The target is a bacterial two-component transcriptional regulator, or possibly one domain of it, and the binder is a nanobody of 112 residues.

Target sequence: MLARRANPDSVQTKLSVGDLELDLLTRKVQRAGQDIDLQPREFRLLEYLMKHSGQVVTRTMLLENVWEYHFDPQTNVIDVHISRLRSKIDKNFEEPLLHTIRGAGYSLRAAD

Starting design: EVQLVESGGGLVQAGGSLRLSCVASGITISNNVLAWYRQPPGNERDWVATIVESSTSYADSVKGRFTVSRDNAKNTLYLQMNSLEPEDTATYYCWDWDMEIWGQGTLVTVSS

Predicted structure:
Amino acid sequence: MLARRANPDSVQTKLSVGDLELDLLTRKVQRAGQDIDLQPREFRLLEYLMKHSGQVVTRTMLLENVWEYHFDPQTNVIDVHISRLRSKIDKNFEEPLLHTIRGAGYSLRAAD
Amino acid sequence: EVQLVESGGGLVQAGGSLRLSCVASGITISNNVLAWYRQPPGNERDWVATIVESSTSYADSVKGRFTVSRDNAKNTLYLQMNSLEPEDTATYYCWDWDMEIWGQGTLVTVSS
Repeated sequence: MLARRANPDSVQTKLSVGDLELDLLTRKVQRAGQDIDLQPREFRLLEYLMKHSGQVVTRTMLLENVWEYHFDPQTNVIDVHISRLRSKIDKNFEEPLLHTIRGAGYSLRAAD
Repeated sequence: EVQLVESGGGLVQAGGSLRLSCVASGITISNNVLAWYRQPPGNERDWVATIVESSTSYADSVKGRFTVSRDNAKNTLYLQMNSLEPEDTATYYCWDWDMEIWGQGTLVTVSS
């Protein structure tokens, strides 16, 4: 049995950053109204980045929270998944949302 | 239906070799992050090896003895296991990080 919510602010069902929309219940993702088809791990990566919109997300944060430390820290698993995500949500759109912060990590944010 | 099916397990004497296969169906694995795990009897599932594009990484306990590889034409992940020790006895699983799916496992028993 699922618990009923007592406080609407404690449960978010939709995330948005600029024109990027993610629905946690349906797992539907759209960029500028266009459906984006993500594999399960890509969805979890995007969800985490969107929940930290505007913050710098480090490689350690991603390993701990998206991959749960299942990888040798020297593997390129994060770089591969970031590249795939970028190709799906940014490559064919005018305003990039996913930014590499050199020497620190990644940030998902809309342009100001 | 998407599934991973391991094979190639069996009984082998210490010092021997085995090659495990993991055949994927319903997906193309050529670009996916793939791994081998093993579960020794009565223990938790442990990471063995990962392949990301052409890069490979290994748990310290298997370095120099095990080799992970991929044959994209056959949609198959391999684990070549050499110089087997009784401590390598386990059920071996393949894992697709992108799709978040496990195979059913194949049992390897290494006798002294």

Residues are numbered sequentially along each chain, without an antibody numbering scheme. Every structure here, and every gain, loss or tie in binding, is a computational estimate and has not been measured.

The starting design sits with its CDR3 loop against a positively charged part of the target. Binder residues W97, D98, M99 and E100 lie along the target's Q39, P40, R41 and R44, with W97 also reaching W67, H70 and F71, and D98 reaching R84. From CDR1, V33 rests on the target's F71, V77 and H81, and the backbone of N31 hydrogen-bonds to R84. From CDR2, T50, V52 and E53 touch the target's F71, N76 and V80, respectively.

Each trial edits the best design so far, called the baseline, and is compared with it.

## Trial 1: positions 33 and 98

The binder's V33 rests on the target's F71, V77 and H81, while its D98 forms a salt bridge with R84 near the like-charged E42. Are V to Y at position 33 and D to N at position 98 together likely to strengthen binding?

No, they probably weaken it. The pair cannot be placed reliably on the target, and this trial alone cannot say which edit is responsible.

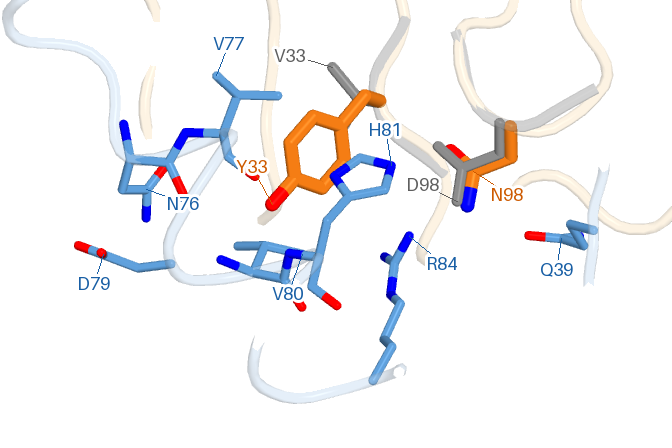
V to Y at position 33 and D to N at position 98, laid onto the earlier design's pose near target Q39, V77, H81 and R84, with old side chains gray, new ones orange and target residues blue. The close-ups each come from a single predicted structure, whose polar contacts are dashed; only those that persist from model to model count as bonds in the text.

## Trial 2: position 100

The binder's E100 lies against the target's P40 and forms salt bridges with R41 and R44. Is binding predicted to survive E to W at position 100 intact?

No, it is expected to weaken, and no dependable pose emerges. Tryptophan removes the charge pairing and adds a bulky ring, either of which could matter.

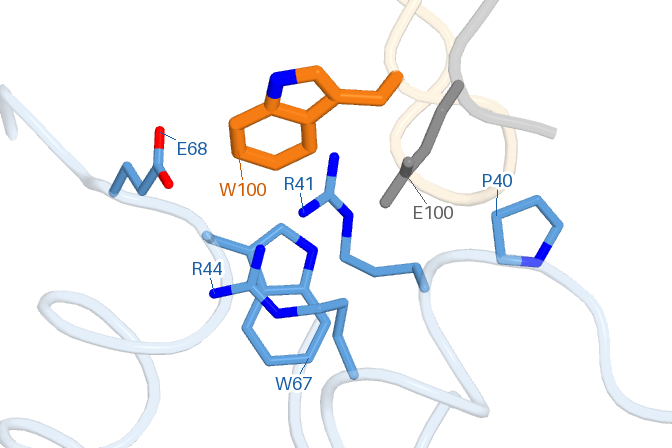
E to W at position 100, near target P40, R41 and R44.

## Trial 3: position 100

The baseline still pairs E100 with the target's R41 and R44. Does E to M at position 100 strengthen predicted binding?

No, it gets weaker, and the binder's placement is uncertain. Methionine is close to glutamate in size, which suggests that the starting design leans on these salt bridges.

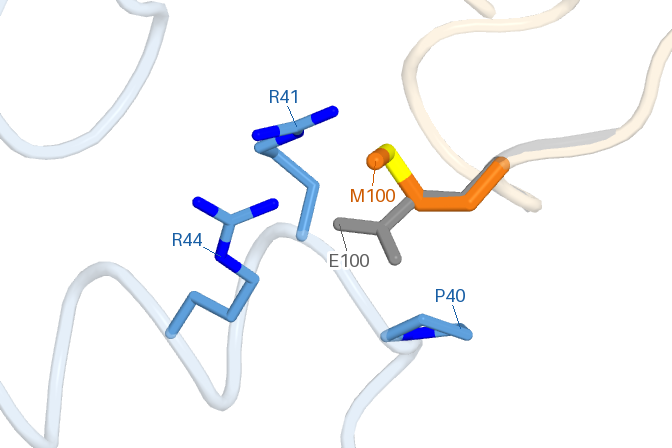
E to M at position 100, laid onto the earlier design's pose beside target P40, R41 and R44.

## Trial 4: position 57

The binder's S57, in CDR2, only grazes the target's D72 and T75. Is S to G at position 57 predicted to be favourable or unfavourable for binding?

Unfavourable, with no well-defined complex. Such faint contacts do not explain the loss, though glycine may loosen the binder's backbone.

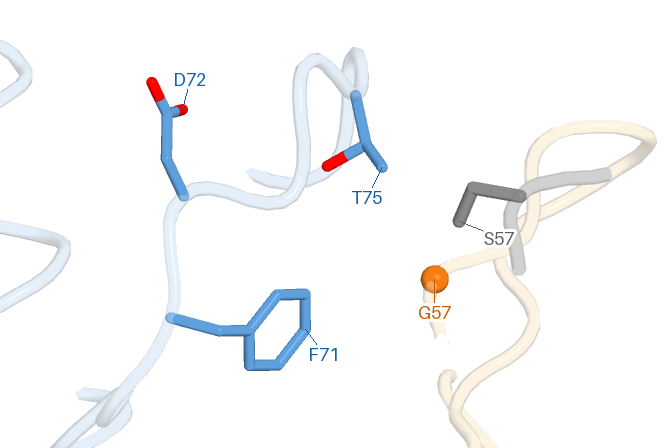
S to G at position 57, near target F71, D72 and T75.

## Trial 5: position 99

The binder's M99 lies across the target's Q39 and P40. Is M to I at position 99 likely to strengthen binding?

No, it probably weakens it, and the pose is unresolved. Isoleucine is also hydrophobic, but it branches next to the backbone and may fit less easily than a flexible chain.

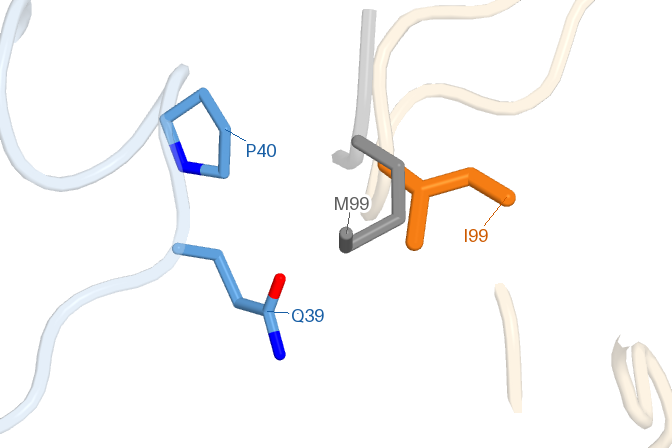
M to I at position 99, beside target Q39 and P40.

## Trial 6: position 99

M99 remains the baseline's residue against the target's Q39 and P40. Is binding expected to survive M to F at position 99 intact?

No, it is predicted to weaken, again without a trustworthy pose. A rigid ring may suit this spot no better than a branched chain does.

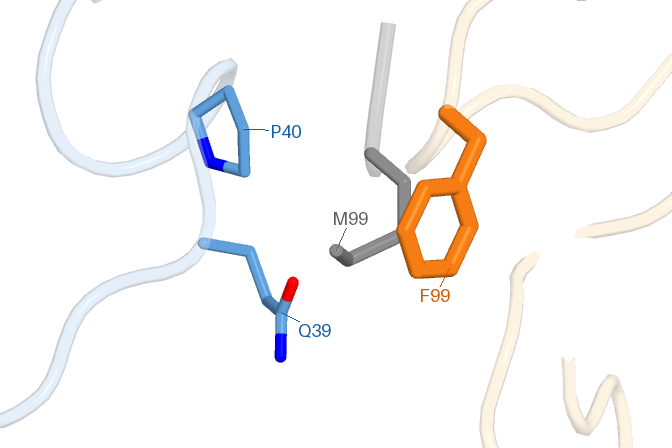
F in place of M at position 99, beside target Q39 and P40.

## Trial 7: position 98

The binder's D98 makes a backbone-to-backbone hydrogen bond with the target's R41 and a salt bridge with R84, and sits close to E42. Does D to N at position 98, on its own, strengthen predicted binding?

Yes, by a large margin, and the variant becomes the baseline. N98 keeps the backbone bond and gives up the salt bridge, hydrogen-bonding instead to the target's Q39 and H81. The binder's W97 also trades contact with H70 for H81.

An amide of the same size probably escapes repulsion from E42 while supplying a hydrogen-bond donor. The result also points to Y33 as the trouble in trial 1.

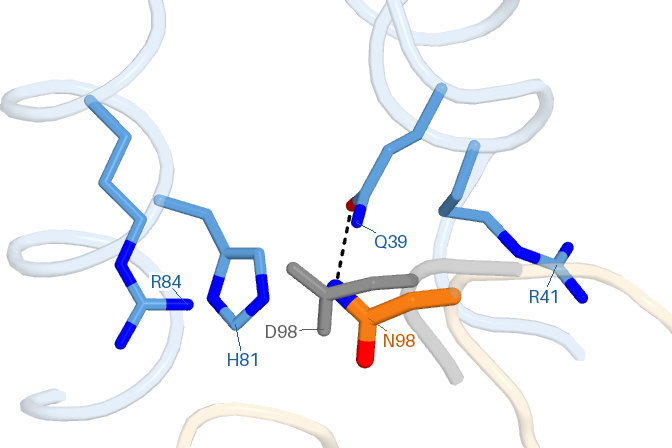
D to N at position 98, among target Q39, R41, H81 and R84.

## Trial 8: position 33

In the new baseline, the binder's V33 rests only on the target's F71. Is V to I at position 33 favourable or unfavourable for predicted binding?

Favourable, and the edit is carried forward. I33 keeps F71 and also reaches the target's H81. One extra carbon seems to fill the space without the bulk of tyrosine.

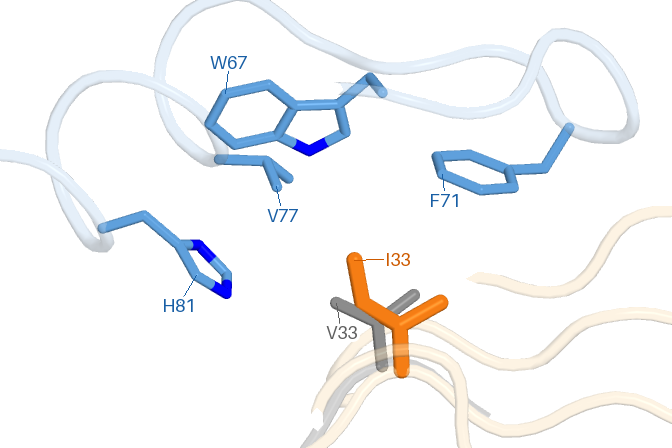
V to I at position 33, near target F71, V77 and H81.

## Trial 9: position 97

The binder's W97 presses against the target's R41, W67 and H81, and its backbone hydrogen-bonds to R41. Is W to D at position 97 likely to strengthen binding?

Yes, likely, and this becomes the baseline. D97 keeps the backbone bond and the contact with W67, and adds a salt bridge with R41 and hydrogen bonds to W67 and H81. All three target side chains can donate hydrogen bonds, so a carboxylate plausibly suits them better than a large ring.

The pose shifts too. The binder's I33 and T50 leave the target's F71 and its V52 leaves V77, while I33 gains V80 and N98 settles against Q39 and H81.

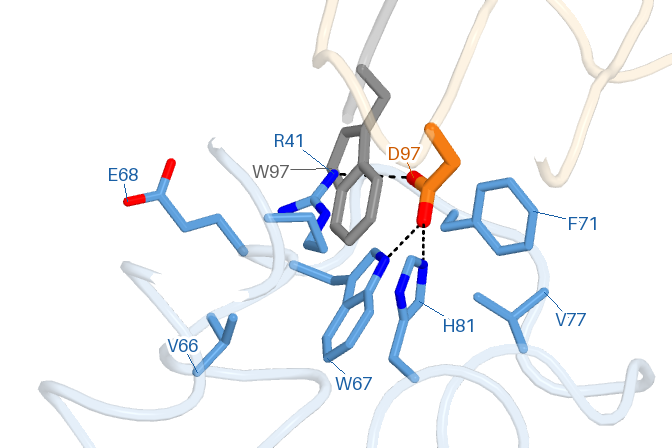
W to D at position 97, among target R41, W67, F71 and H81.

## Trial 10: position 97

The binder's D97 now bonds to the target's R41, W67 and H81. Is binding predicted to survive D to Y at position 97 intact?

No, it is expected to weaken sharply, and no reliable pose is found. Tyrosine cannot form the salt bridge, and its hydroxyl probably sits too far out to replace the hydrogen bonds.

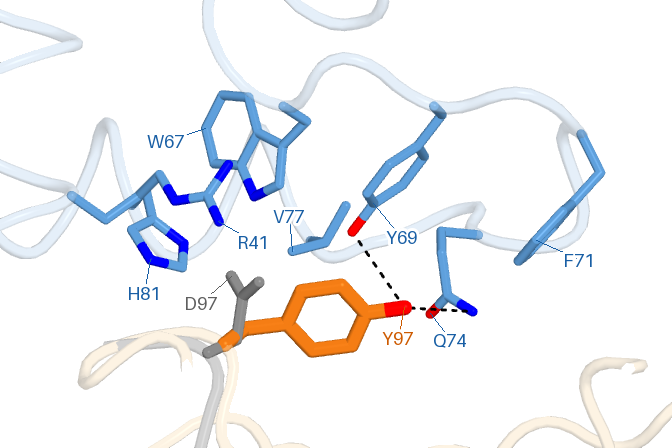
D to Y at position 97, near target R41, W67, Y69 and H81.

## Trial 11: positions 57 and 100

The binder's S57 just brushes the target's T75, while its E100 lies along P40, R41 and R44 and forms salt bridges with both arginines. Do S to G at position 57 and E to D at position 100 strengthen predicted binding?

No, it gets much weaker. G57 makes only faint contact with the target's Q74 and T75. D100 keeps the salt bridges but loses the packing, although the binder's D97 now leans on R41. The shorter chain may be costly, but the glycine was unfavourable alone in trial 4, so the blame cannot be assigned.

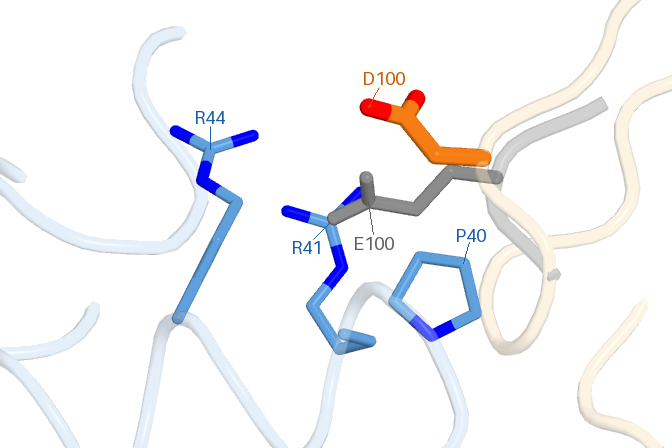
E to D at position 100, beside target P40, R41 and R44.

## Trial 12: position 98

The binder's N98 hydrogen-bonds to the target's Q39 and nestles against Q39 and H81. Is N to Q at position 98 predicted to be favourable or unfavourable for binding?

Strongly unfavourable. Q98 keeps the packing and the backbone bond to the target's R41, but loses the hydrogen bond to Q39. The extra carbon probably carries the amide out of position.

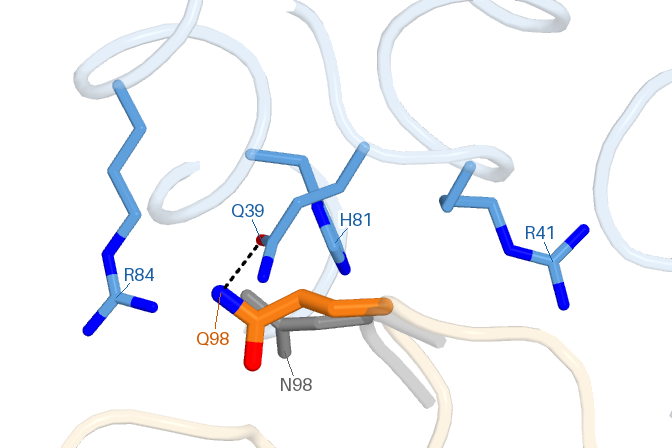
N to Q at position 98, among target Q39, R41, H81 and R84.

## Trial 13: positions 97 and 98

Between them, the binder's D97 and N98 bond to the target's Q39, R41, W67 and H81. Are D to W at position 97 and N to D at position 98 likely to strengthen binding?

No, they probably weaken it greatly, leaving the placement uncertain. These edits restore both starting residues. The loop's net charge is unchanged, which suggests that where the acid sits matters.

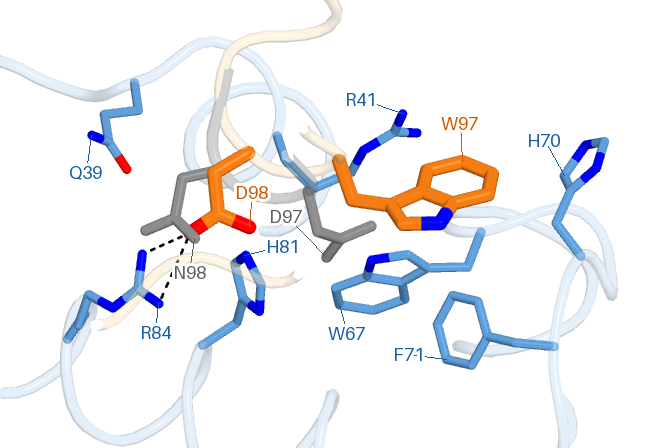
D to W at position 97 and N to D at position 98, near target Q39, R41, W67, H81 and R84.

## Trial 14: position 99

In this baseline, the binder's M99 rests on the target's P40. Is binding expected to survive M to E at position 99 intact?

Yes, it is predicted to stay about the same, and the baseline keeps M99. E99 gives up P40 for a hydrogen bond to the target's Q39, and the binder's N32 gains one to Q39 too. The exchange appears to balance, and glutamate shares methionine's long, flexible shape.

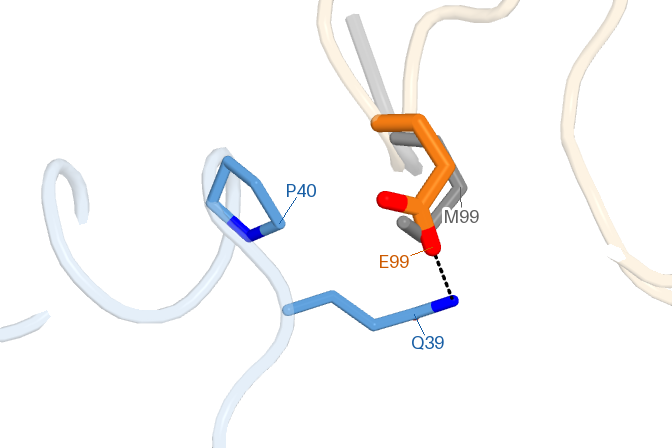
M to E at position 99, beside target Q39 and P40.

## Trial 15: position 33

The binder's I33 sits against the target's V77, V80 and H81. Does I to W at position 33 strengthen predicted binding?

No, it gets weaker. W33 keeps both valines and adds a hydrogen bond to the target's N76, but loses H81. As with tyrosine, an aromatic side chain seems too large to sit well here.

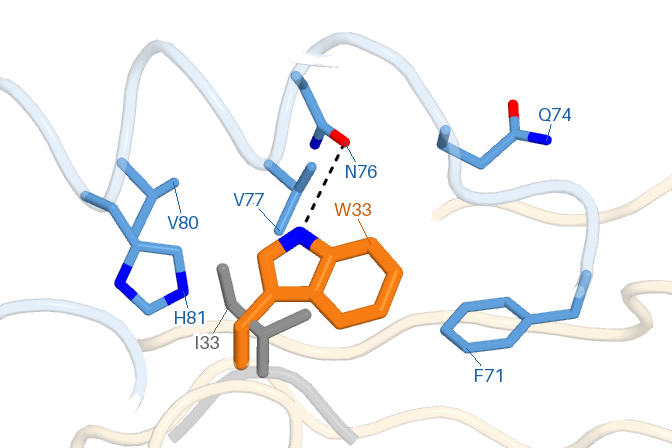
I to W at position 33, near target N76, V77, V80 and H81.

## Trial 16: position 98

The binder's N98 lies against the target's Q39 and H81, hydrogen-bonding to Q39. Is N to I at position 98 favourable or unfavourable for predicted binding?

Very unfavourable. I98 keeps the backbone bond to the target's R41 and touches Q39, H81 and R84, but its side chain cannot hydrogen-bond. The binder's M99 loses P40 and its E100 no longer packs against R44, though V52 regains V77. Hydrophobic contact seems a poor substitute in this polar spot.

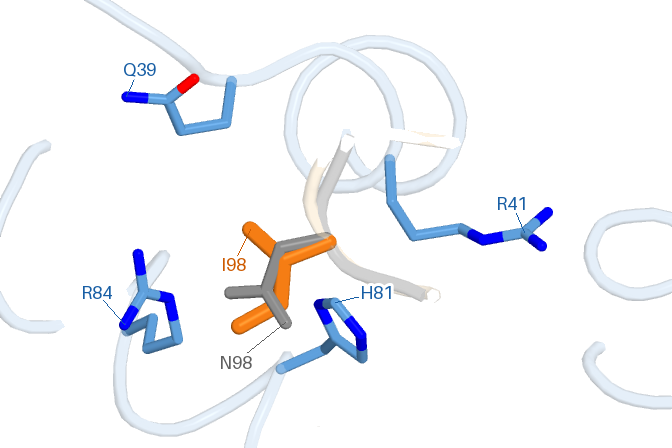
N to I at position 98, among target Q39, R41, H81 and R84.

## Trial 17: position 97

The baseline's D97 pairs with the charge of the target's R41 and hydrogen-bonds to W67 and H81. Is D to S at position 97 likely to strengthen binding?

No, it probably weakens it severely, and the complex is poorly defined. Being small and polar is apparently not enough, since serine lacks both the charge and the reach of aspartate.

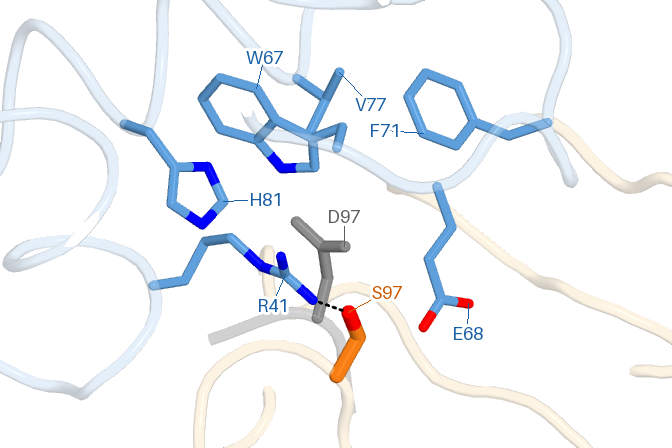
D to S at position 97, near target R41, W67 and H81.

## Trial 18: positions 31 and 98

The backbone of the binder's N31 hydrogen-bonds to the target's R84, while its N98 bonds to Q39 and touches H81. Is binding predicted to survive N to W at position 31 and N to H at position 98 intact?

No, it is expected to weaken greatly. Yet W31 keeps its backbone bond, H98 hydrogen-bonds to the target's Q39 and R84 while touching H81 and R84, and the binder's N32 gains a bond to R84. The contacts do not explain the loss, and neither edit is tested alone.

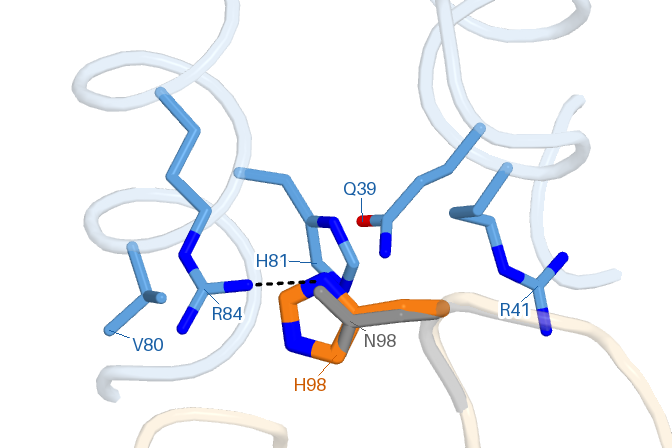
N to H at position 98, among target Q39, R41, H81 and R84.

## Trial 19: positions 57 and 100

The binder's S57 scarcely reaches the target's T75, while its E100 lies along P40, R41 and R44, with salt bridges to the arginines. Do S to Y at position 57 and E to M at position 100 strengthen predicted binding?

Yes, they do, and both are kept. Y57 rests on the target's T75 and hydrogen-bonds to N76. M100 loses the salt bridges but still lies along P40, R41 and R44.

Methionine here was unfavourable in the starting design, so the new tyrosine contacts or the reworked CDR3 may make the charge dispensable. Neither edit can be credited separately.

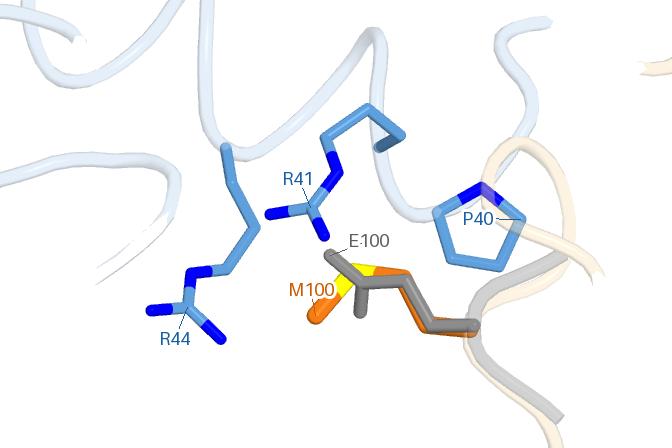
E to M at position 100, beside target P40, R41 and R44.

## What this target wants

The best design overall comes from trial 19, with I33, Y57, D97, N98 and M100 in place of the starting residues. It has a confidently modelled interface and is predicted to bind far better than the start.

Final design: EVQLVESGGGLVQAGGSLRLSCVASGITISNNILAWYRQPPGNERDWVATIVESSTYYADSVKGRFTVSRDNAKNTLYLQMNSLEPEDTATYYCWDDNMMIWGQGTLVTVSS

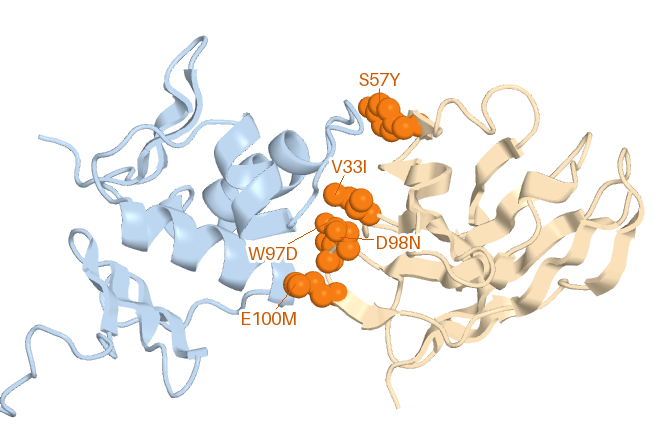
The whole final complex, with the target pale blue, the binder pale orange and the side chains that differ from the start shown as orange spheres.

The predictions favour a precise polar fit in CDR3. Binder position 97 does best with aspartate, facing the target's R41, W67 and H81. Position 98 does best with asparagine, a short neutral amide between Q39 and H81. Both hold R41 through their backbones.

Around that pair, the predictions favour a medium aliphatic side chain at position 33, against the target's V77, V80 and H81, and a long flexible one, methionine or glutamate, at position 99. Tyrosine at 57, reaching T75 and N76, is favoured in combination with methionine at 100, lying along P40, R41 and R44. In the final model, the binder's N31, V52 and E53 add contacts with the target's V80 and R84, and framework residues Y37 and W47 meet its loop at Y69, F71 and P73.

The predictions argue against aromatics at 33 or 97, serine at 97, and an acidic, longer or hydrophobic side chain at 98. On the starting design, they also disfavour glycine at 57, isoleucine or phenylalanine at 99, and removing the charge at 100 with no other edit.